An aspartate in an exposed loop, next to a phenylalanine and a second aspartate, marked this site on a Knr4/Smi1-like domain-containing protein. Nearby lay a helix bearing hydrophobic side chains, along with a tyrosine and a histidine. The binder was a helical miniprotein of 92 residues.

Target sequence, possibly one domain of the protein: MWKNMILEIGDILKSVNYKLNTPATDTEVQRLREHVKEKFNVDLPSEYEEFLKTVNGLDFDGLVLYGVDSSLLETKKDEHICGFIDTNEIWYENEFQKEYLFFGDSNIAWFCKSLSDGTYLELDKPSGTVMNTYNDFNTMLEEALKITLL

Starting binder: SELEDRAFRILRYGDPEEELRDLLKEVAEEGEHEDVFQIIPFVLVRNRNIFFYLLEYLEELAEELGSEYAEEIEEILEEAREALERRRELRR

Predicted complex (target, then binder):
């Protein structure tokens, strides 16, 4: 289960005096959900919302998983968060990338959901070639996290 | 911290192999050795491949800066090696 992998990452971070990002609150996730609906006309997957309430984004060993944008947080934090909305807007500068809702990336991969058929994908970065498909967000998340722990 | 913010932007948006080396050189030349100690663990947790790339430069930097800085840099390298070994143990 991905939550156990998050705990392992937390232990590694603690060994060098870092901590996991503070979990997003219910209010902060609601704000993100509303802004994503407004800007992109899509719903957030509930499993991604559960991730955010466990850890508000992750930046570990080449893997970046997006969190609730800092502008939507109830309090300022000294945490480095790649915002979900801001990052998707960067990817959407390329018209082909508007077919997807992006949740994270590495140097070689995007982790996203196809907006046309709802499948979860790992895309080769930068070619956009589909490298893997997943049935749900949690399966994609687990595979992405496993790579950081190798 | 401002150094962590700079390193974050380099890792995310820049050319980290070149720009982190330049940042480390800048900080070392300004005599702010404690700031070098902040950057190394920050890079290690975020991208171990970039960290490995920087290791050879850090060893060269330690030789250039003299014995007092060399000891401090070697201490950081020992801590980094221990953190990497912990990661290997977690994979088992």
């Amino acid at each position: 289960m991905w939550k156990n992998m998050i705990l392992e990452i937390g232990d590694i971070l603690k060994s060098v005096n870092y901590k996991l990002n503070t979990p997003a609150t219910d209010t902060e996730v609601q704000r993100l959900r509303e802004h994503v609906k407004e800007k992109f006309n899509v719903d957030l997957p509930s499993e991604y919302e559960e991730f955010l309430k466990t850890v508000n984004g992750l930046d570990f060993d080449g893997l970046v998983l997006y969190g609730v944008d800092s502008s939507l947080l109830e309090t300022k934090k000294d945490e480095h968060i790649c915002g979900f909305i801001d990052t998707n807007e960067i990817w959407y500068e390329n018209e082909f990338q508007k077919e997807y809702l992006f949740f994270g990336d590495s140097n070689i991969a995007w982790f996203c959901k196809s907006l046309s058929d709802g499948t979860y994908l790992e895309l080769d970065k930068p070619s956009g070639t589909v490298m893997n498909t997943y049935n749900d967000f949690n399966t994609m998340l687990e595979e992405a996290l496993k790579i950081t722990l190798l | 911290s401002e150094l962590e913010d700079r390193a974050f932007r380099i890792l995310r948006y820049g050319d980290p192999e070149e720009e982190l080396r330049d940042l480390l050189k800048e900080v070392a030349e300004e005599g702010e050795h404690e700031d070098v100690f902040q950057i190394i663990p920050f890079v290690l947790v975020r991208n171990r491949n970039i960290f490995f790339y920087l290791l050879e430069y850090l060893e060269e930097l330690a030789e250039e800066l003299g014995s007092e800085y060399a000891e401090e840099i070697e201490e950081i390298l020992e801590e980094a090696r221990e953190a990497l070994e912990r990661r290997r143990e977690l994979r088992r």

All structures and effects described here were computed, and none was measured by experiment. Each variant was built on the baseline, the best design up to that point, and compared with it.

P41I was a probable improvement in predicted binding to the target. Pro41, in the binder's third helix, had only grazed target Val16 and Tyr18, whereas isoleucine packed against both. The larger hydrophobic side chain presumably filled this patch better, although binder Arg48 lost a hydrogen bond to the target backbone. The variant became the baseline.

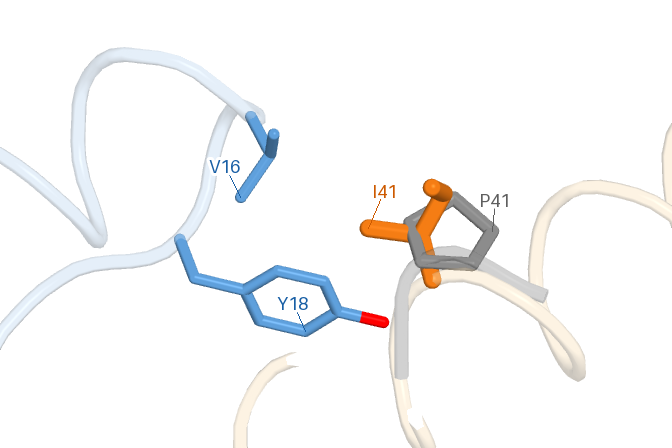
P41I beside target Val16 and Tyr18, with the old side chain gray, the new one orange and target residues blue. These views use one predicted model apiece and draw its polar contacts as dashes; the text follows the consensus of the predictions, so the two can differ.

For R46N, the predicted direction of binding was steeply downward. Arg46, also in helix 3, had formed a salt bridge with target Asp59 and backbone hydrogen bonds with Asp61 and Gly62. The variant could not be placed reliably on the target, so its contacts were unknown. A short, neutral asparagine was plausibly a poor substitute beside these acidic residues.

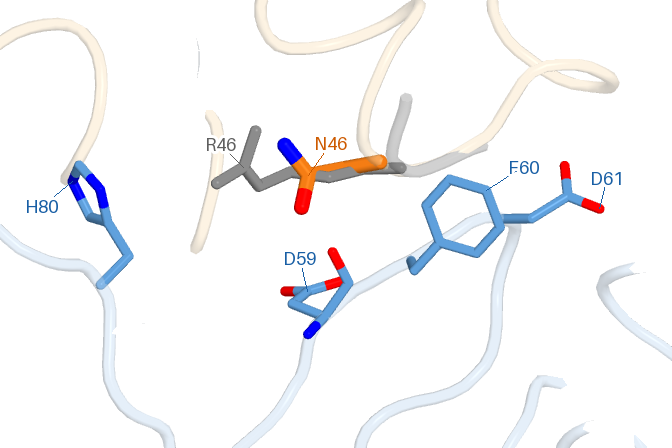
R46N with target Asp59, Phe60, Asp61 and His80.

The binding outlook for R87P was likely negative. From helix 5, Arg87 had lain against target Ile12 and Phe60 and paired with Asp61. Proline touched only Ile12, and binder Arg86 and Leu90 also lost contacts. Besides having less reach, proline may have distorted the helix.

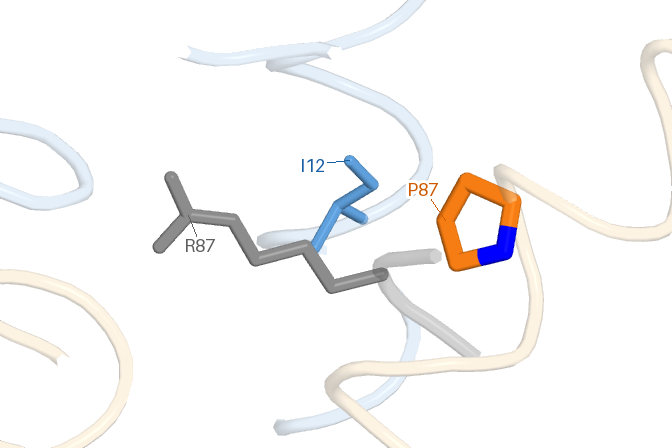
R87P near target Ile12, with the old binder superimposed on the new pose.

E4T made probably no difference to modelled binding. Glu4, in helix 1, had hydrogen-bonded to target Tyr18 but sat near the like charge of Asp78. Threonine gave up both interactions and made a backbone-mediated hydrogen bond with target His80, apparently an even trade.

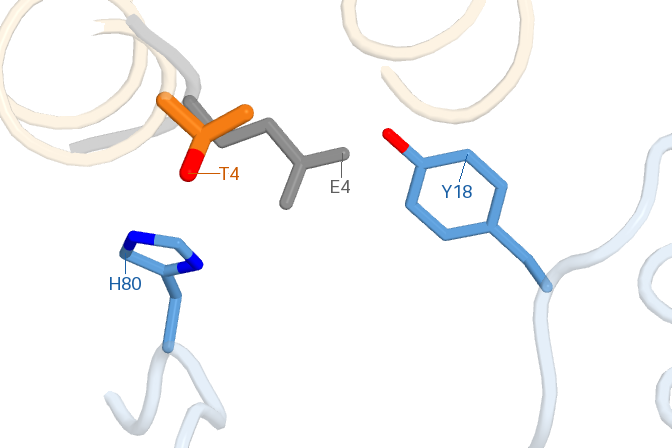
E4T with target Tyr18 and His80.

E4D/R46H sent predicted binding sharply downward. Binder Asp4 only brushed target Tyr18 and His80, while His46 kept the backbone hydrogen bonds but lost the salt bridge to target Asp59. Packing by binder Ile41 and Phe42 also diminished. The two substitutions were not separated, but the result agreed with R46N in suggesting a need for a long, positive side chain at position 46.

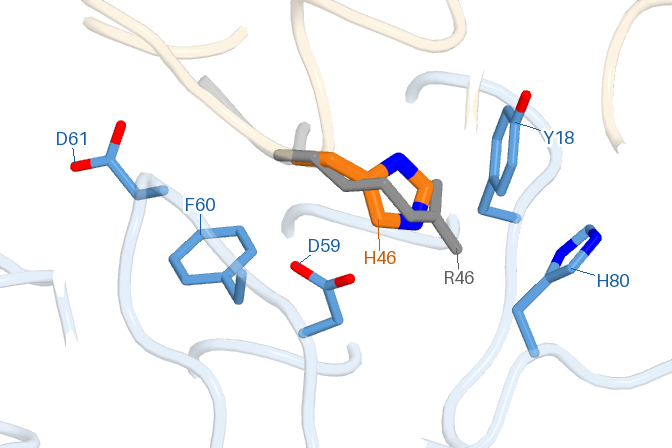
R46H in the E4D/R46H variant, with target Tyr18, Asp59, Phe60, Asp61 and His80.

D5S had a likely neutral binding outlook. Serine in helix 1 lost the hydrogen bond from Asp5 to target His80, but also removed a negative charge near target Asp78. These effects may have cancelled, and Asp5 stayed.

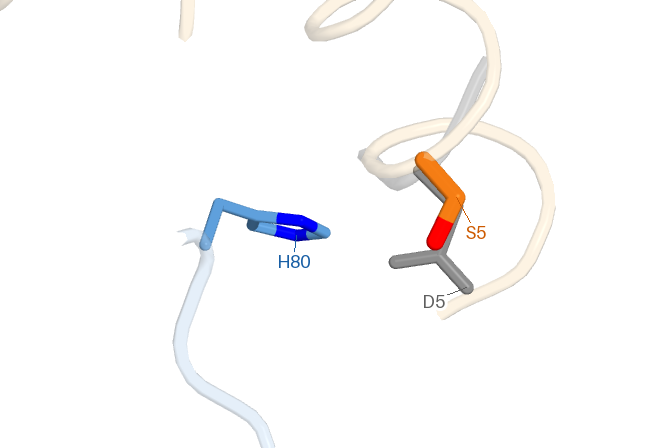
D5S beside target His80.

V45T was probably a wash for predicted binding. Val45 in helix 3 had packed against target Leu13 and made a backbone hydrogen bond with Asp61. Threonine, similar in shape, lost that bond but contacted both Leu13 and Tyr18. Valine was retained.

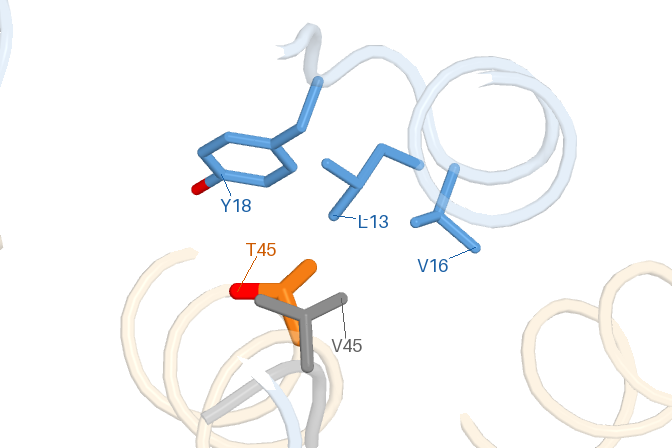
V45T with target Leu13, Val16 and Tyr18.

With R87F, computed binding moved upward. Phenylalanine kept the packing on target Ile12 and Phe60, while binder Arg91 took over the salt bridge to Asp61. An aromatic ring probably suited this hydrophobic surface better than a charged side chain, enough to offset a few contacts lost elsewhere. The substitution was carried forward.

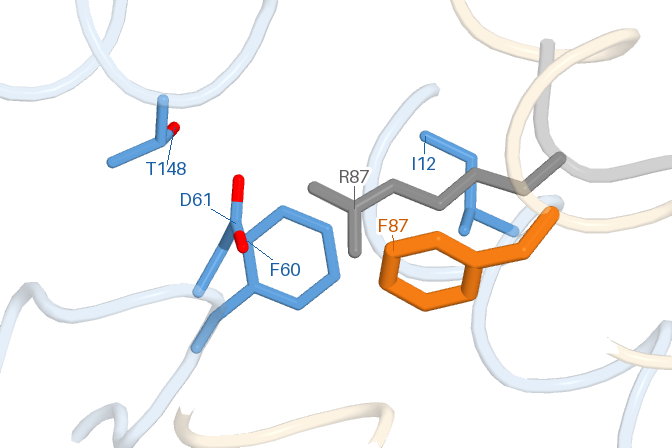
R87F with target Ile12, Phe60, Asp61 and Thr148.

The outlook for E4K was likely neutral for binding. Lysine removed the repulsion from target Asp78, but lost the hydrogen bond to Tyr18 and made only glancing contact with Tyr18 and His80. Elsewhere, binder Val45 gained packing on Tyr18 and Arg46 recovered a backbone bond to Asp61. The baseline was unchanged.

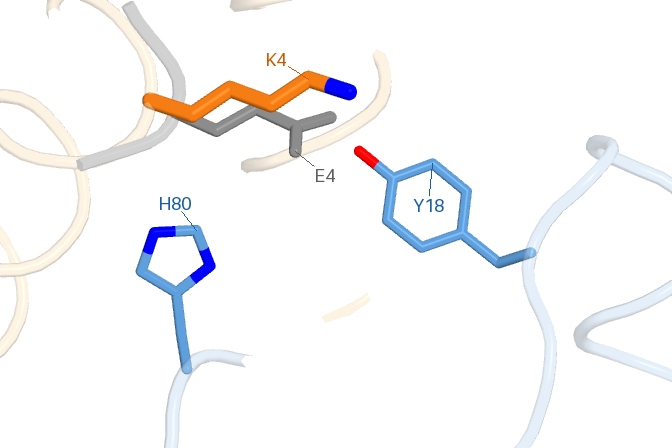
E4K with target Tyr18 and His80.

E4M/F42R was predicted to impair binding to the target severely. Met4 scarcely reached target His80. In helix 3, Arg42 still packed on target Tyr18 and His80, as Phe42 had, and even added hydrogen bonds to them. Placing a charge between these rings may have cost more than the bonds returned. The earlier tolerance at position 4 pointed toward F42R, though neither substitution was tried alone.

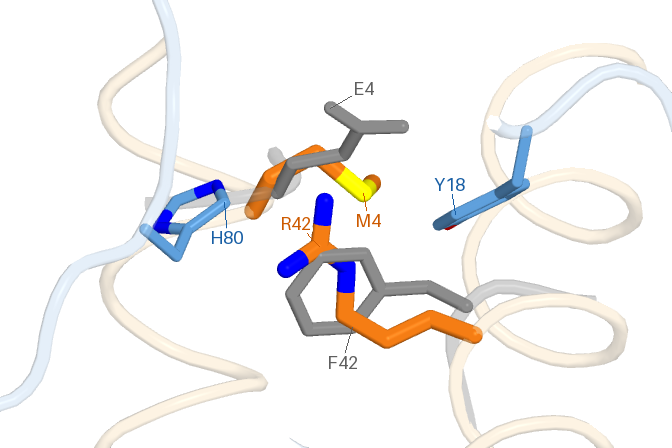
E4M/F42R with target Tyr18 and His80.

R91L moved predicted binding in neither direction. Arg91, in the binder's terminal loop, had paired with target Asp61 and hydrogen-bonded to the backbone of Thr148. Leucine exchanged these for packing on target Ile12, Phe60 and Leu149, seemingly of similar value, and was not adopted here.

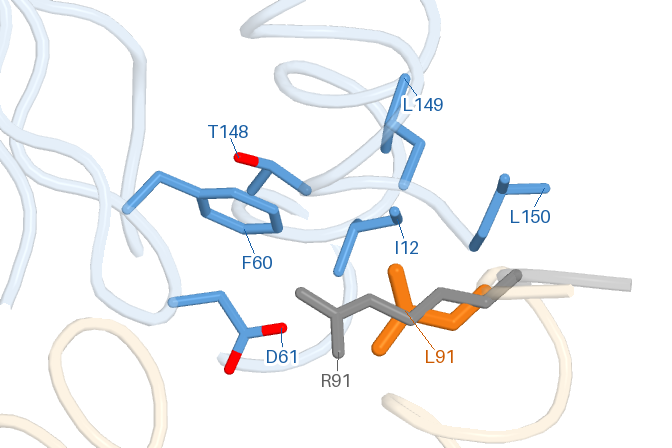
R91L with target Ile12, Phe60, Asp61, Thr148, Leu149 and Leu150.

The binding outlook for E4K/L84Y was likely positive. Lys4 behaved as it had alone, and position 84, in helix 5, made no lasting target contact as either leucine or tyrosine. Binder Phe87, however, now also reached target Val16. Since E4K alone had been neutral on the same baseline, the gain appeared to require Tyr84, perhaps through an effect on how helix 5 sat. Both substitutions entered the baseline.

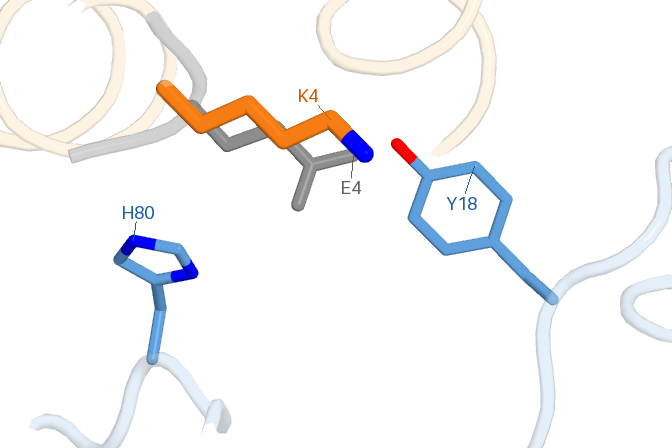
E4K in the E4K/L84Y variant, with target Tyr18 and His80.

R91L, made on this new baseline, was a probable improvement in modelled binding. Leucine again gave up the polar bonds to target Asp61 and Thr148, and this time packed only on Leu149, while binder Phe87 lost its contact with Val16. The contacts did not explain the gain, but the two results suggested that the value of Leu91 depended on its background. It was kept.

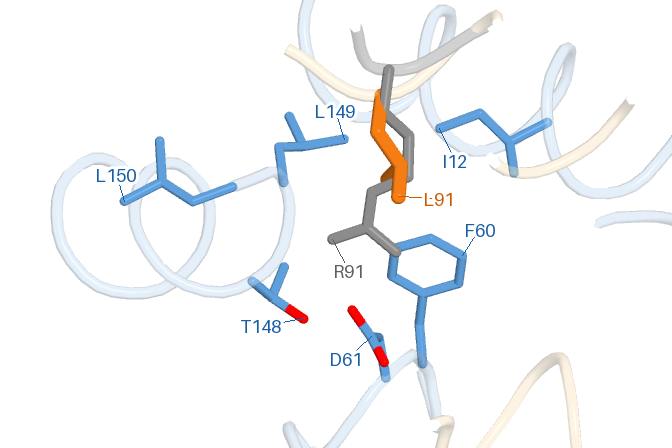
R91L with target Ile12, Phe60, Asp61, Thr148, Leu149 and Leu150.

E68K shifted computed binding neither up nor down. The substitution reversed a charge in helix 5, at a position where neither side chain consistently met the target.

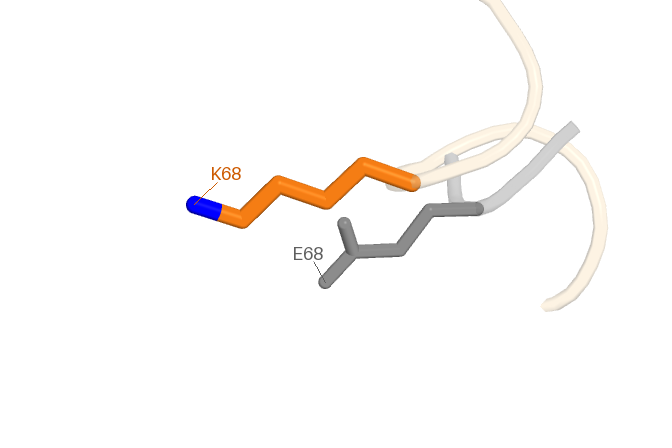
E68K, with no target residue close enough to be drawn.

L3V had a likely neutral outlook for binding. Leucine and the smaller valine both stayed clear of the interface, although they lay in helix 1 near residues that took part in it.

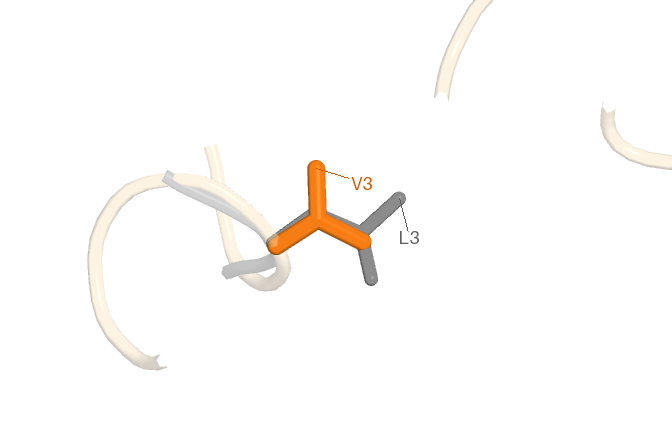
L3V, with no target residue in drawing range.

D22E was a probable wash in predicted binding. It lengthened an acidic side chain in helix 2 that had no stable contact with the target before or after. Asp22 remained.

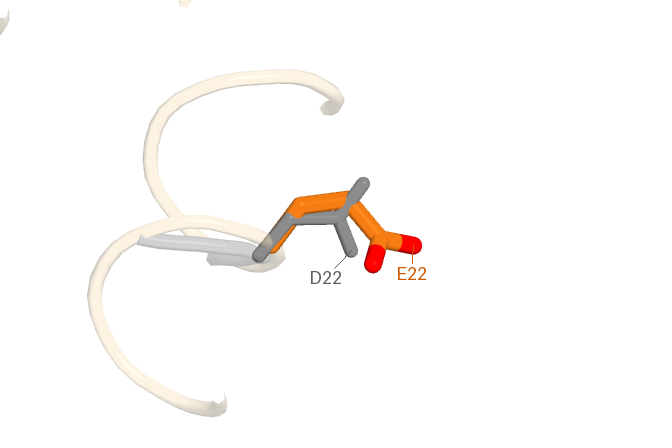
D22E, with no target residue near enough to show.

For F87L, the expected direction of binding was downward. Leucine held on to target Ile12 but lost Phe60, as proline had. Hydrophobicity alone seemed insufficient at this position, which apparently needed a side chain large enough to span both residues.

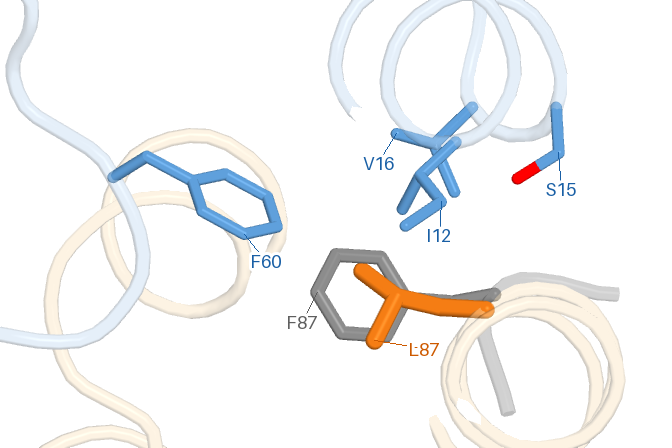
F87L with target Ile12, Ser15, Val16 and Phe60.

The binding outlook for R48G was likely negative. Arg48, in helix 4, had formed a salt bridge with target Asp61 and a hydrogen bond to the backbone of Leu150. Glycine could supply neither, and binder Arg46 also lost its backbone bond to Asp61. The arginine probably helped secure the acidic loop, and it was retained.

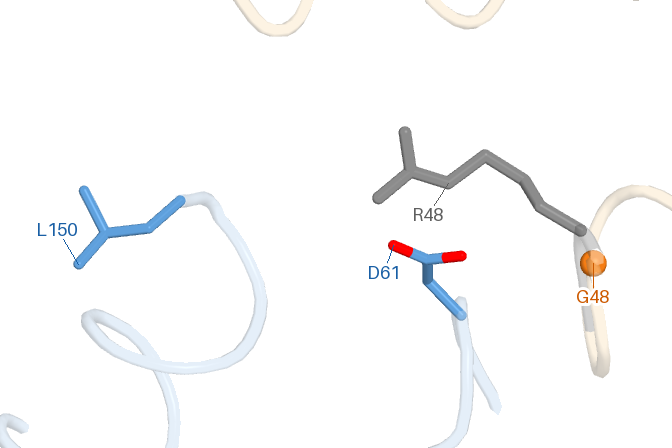
R48G with target Asp61 and Leu150.

The best design overall therefore carried E4K/P41I/L84Y/R87F/R91L. It had a confidently modelled interface and was predicted to bind far better than the starting design.

Final binder: SELKDRAFRILRYGDPEEELRDLLKEVAEEGEHEDVFQIIIFVLVRNRNIFFYLLEYLEELAEELGSEYAEEIEEILEEAREAYERFRELLR

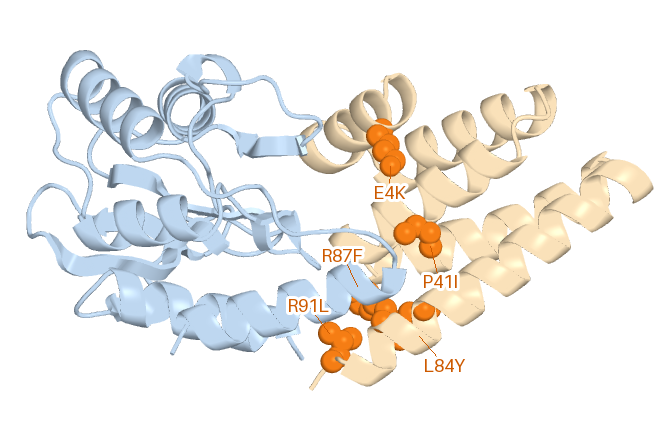
The final complex, with the target pale blue, the binder pale orange and the side chains that differ from the start as orange spheres.

For this target, the predictions favored positive charge at the acidic loop and hydrophobic packing on either side of it. Binder positions 46 and 48 were best served by arginines, paired with target Asp59 and Asp61. Position 41 favored isoleucine against target Val16 and Tyr18, and position 87 a large aromatic residue spanning target Ile12 and Phe60. On less direct evidence, phenylalanine was preferable at position 42, against target Tyr18 and His80. Tyrosine at binder position 84 and leucine at 91 helped in the backgrounds described, for less clear reasons. Binder Arg12 paired with target Asp105 in both the starting and final designs but was never varied.

Binder positions 4, 5 and 45 tolerated some substitution, and changes at 3, 22 and 68 offered nothing. The predictions argued against shortening or neutralizing Arg46 and Arg48, against proline or leucine at 87, and probably against a charged residue at 42.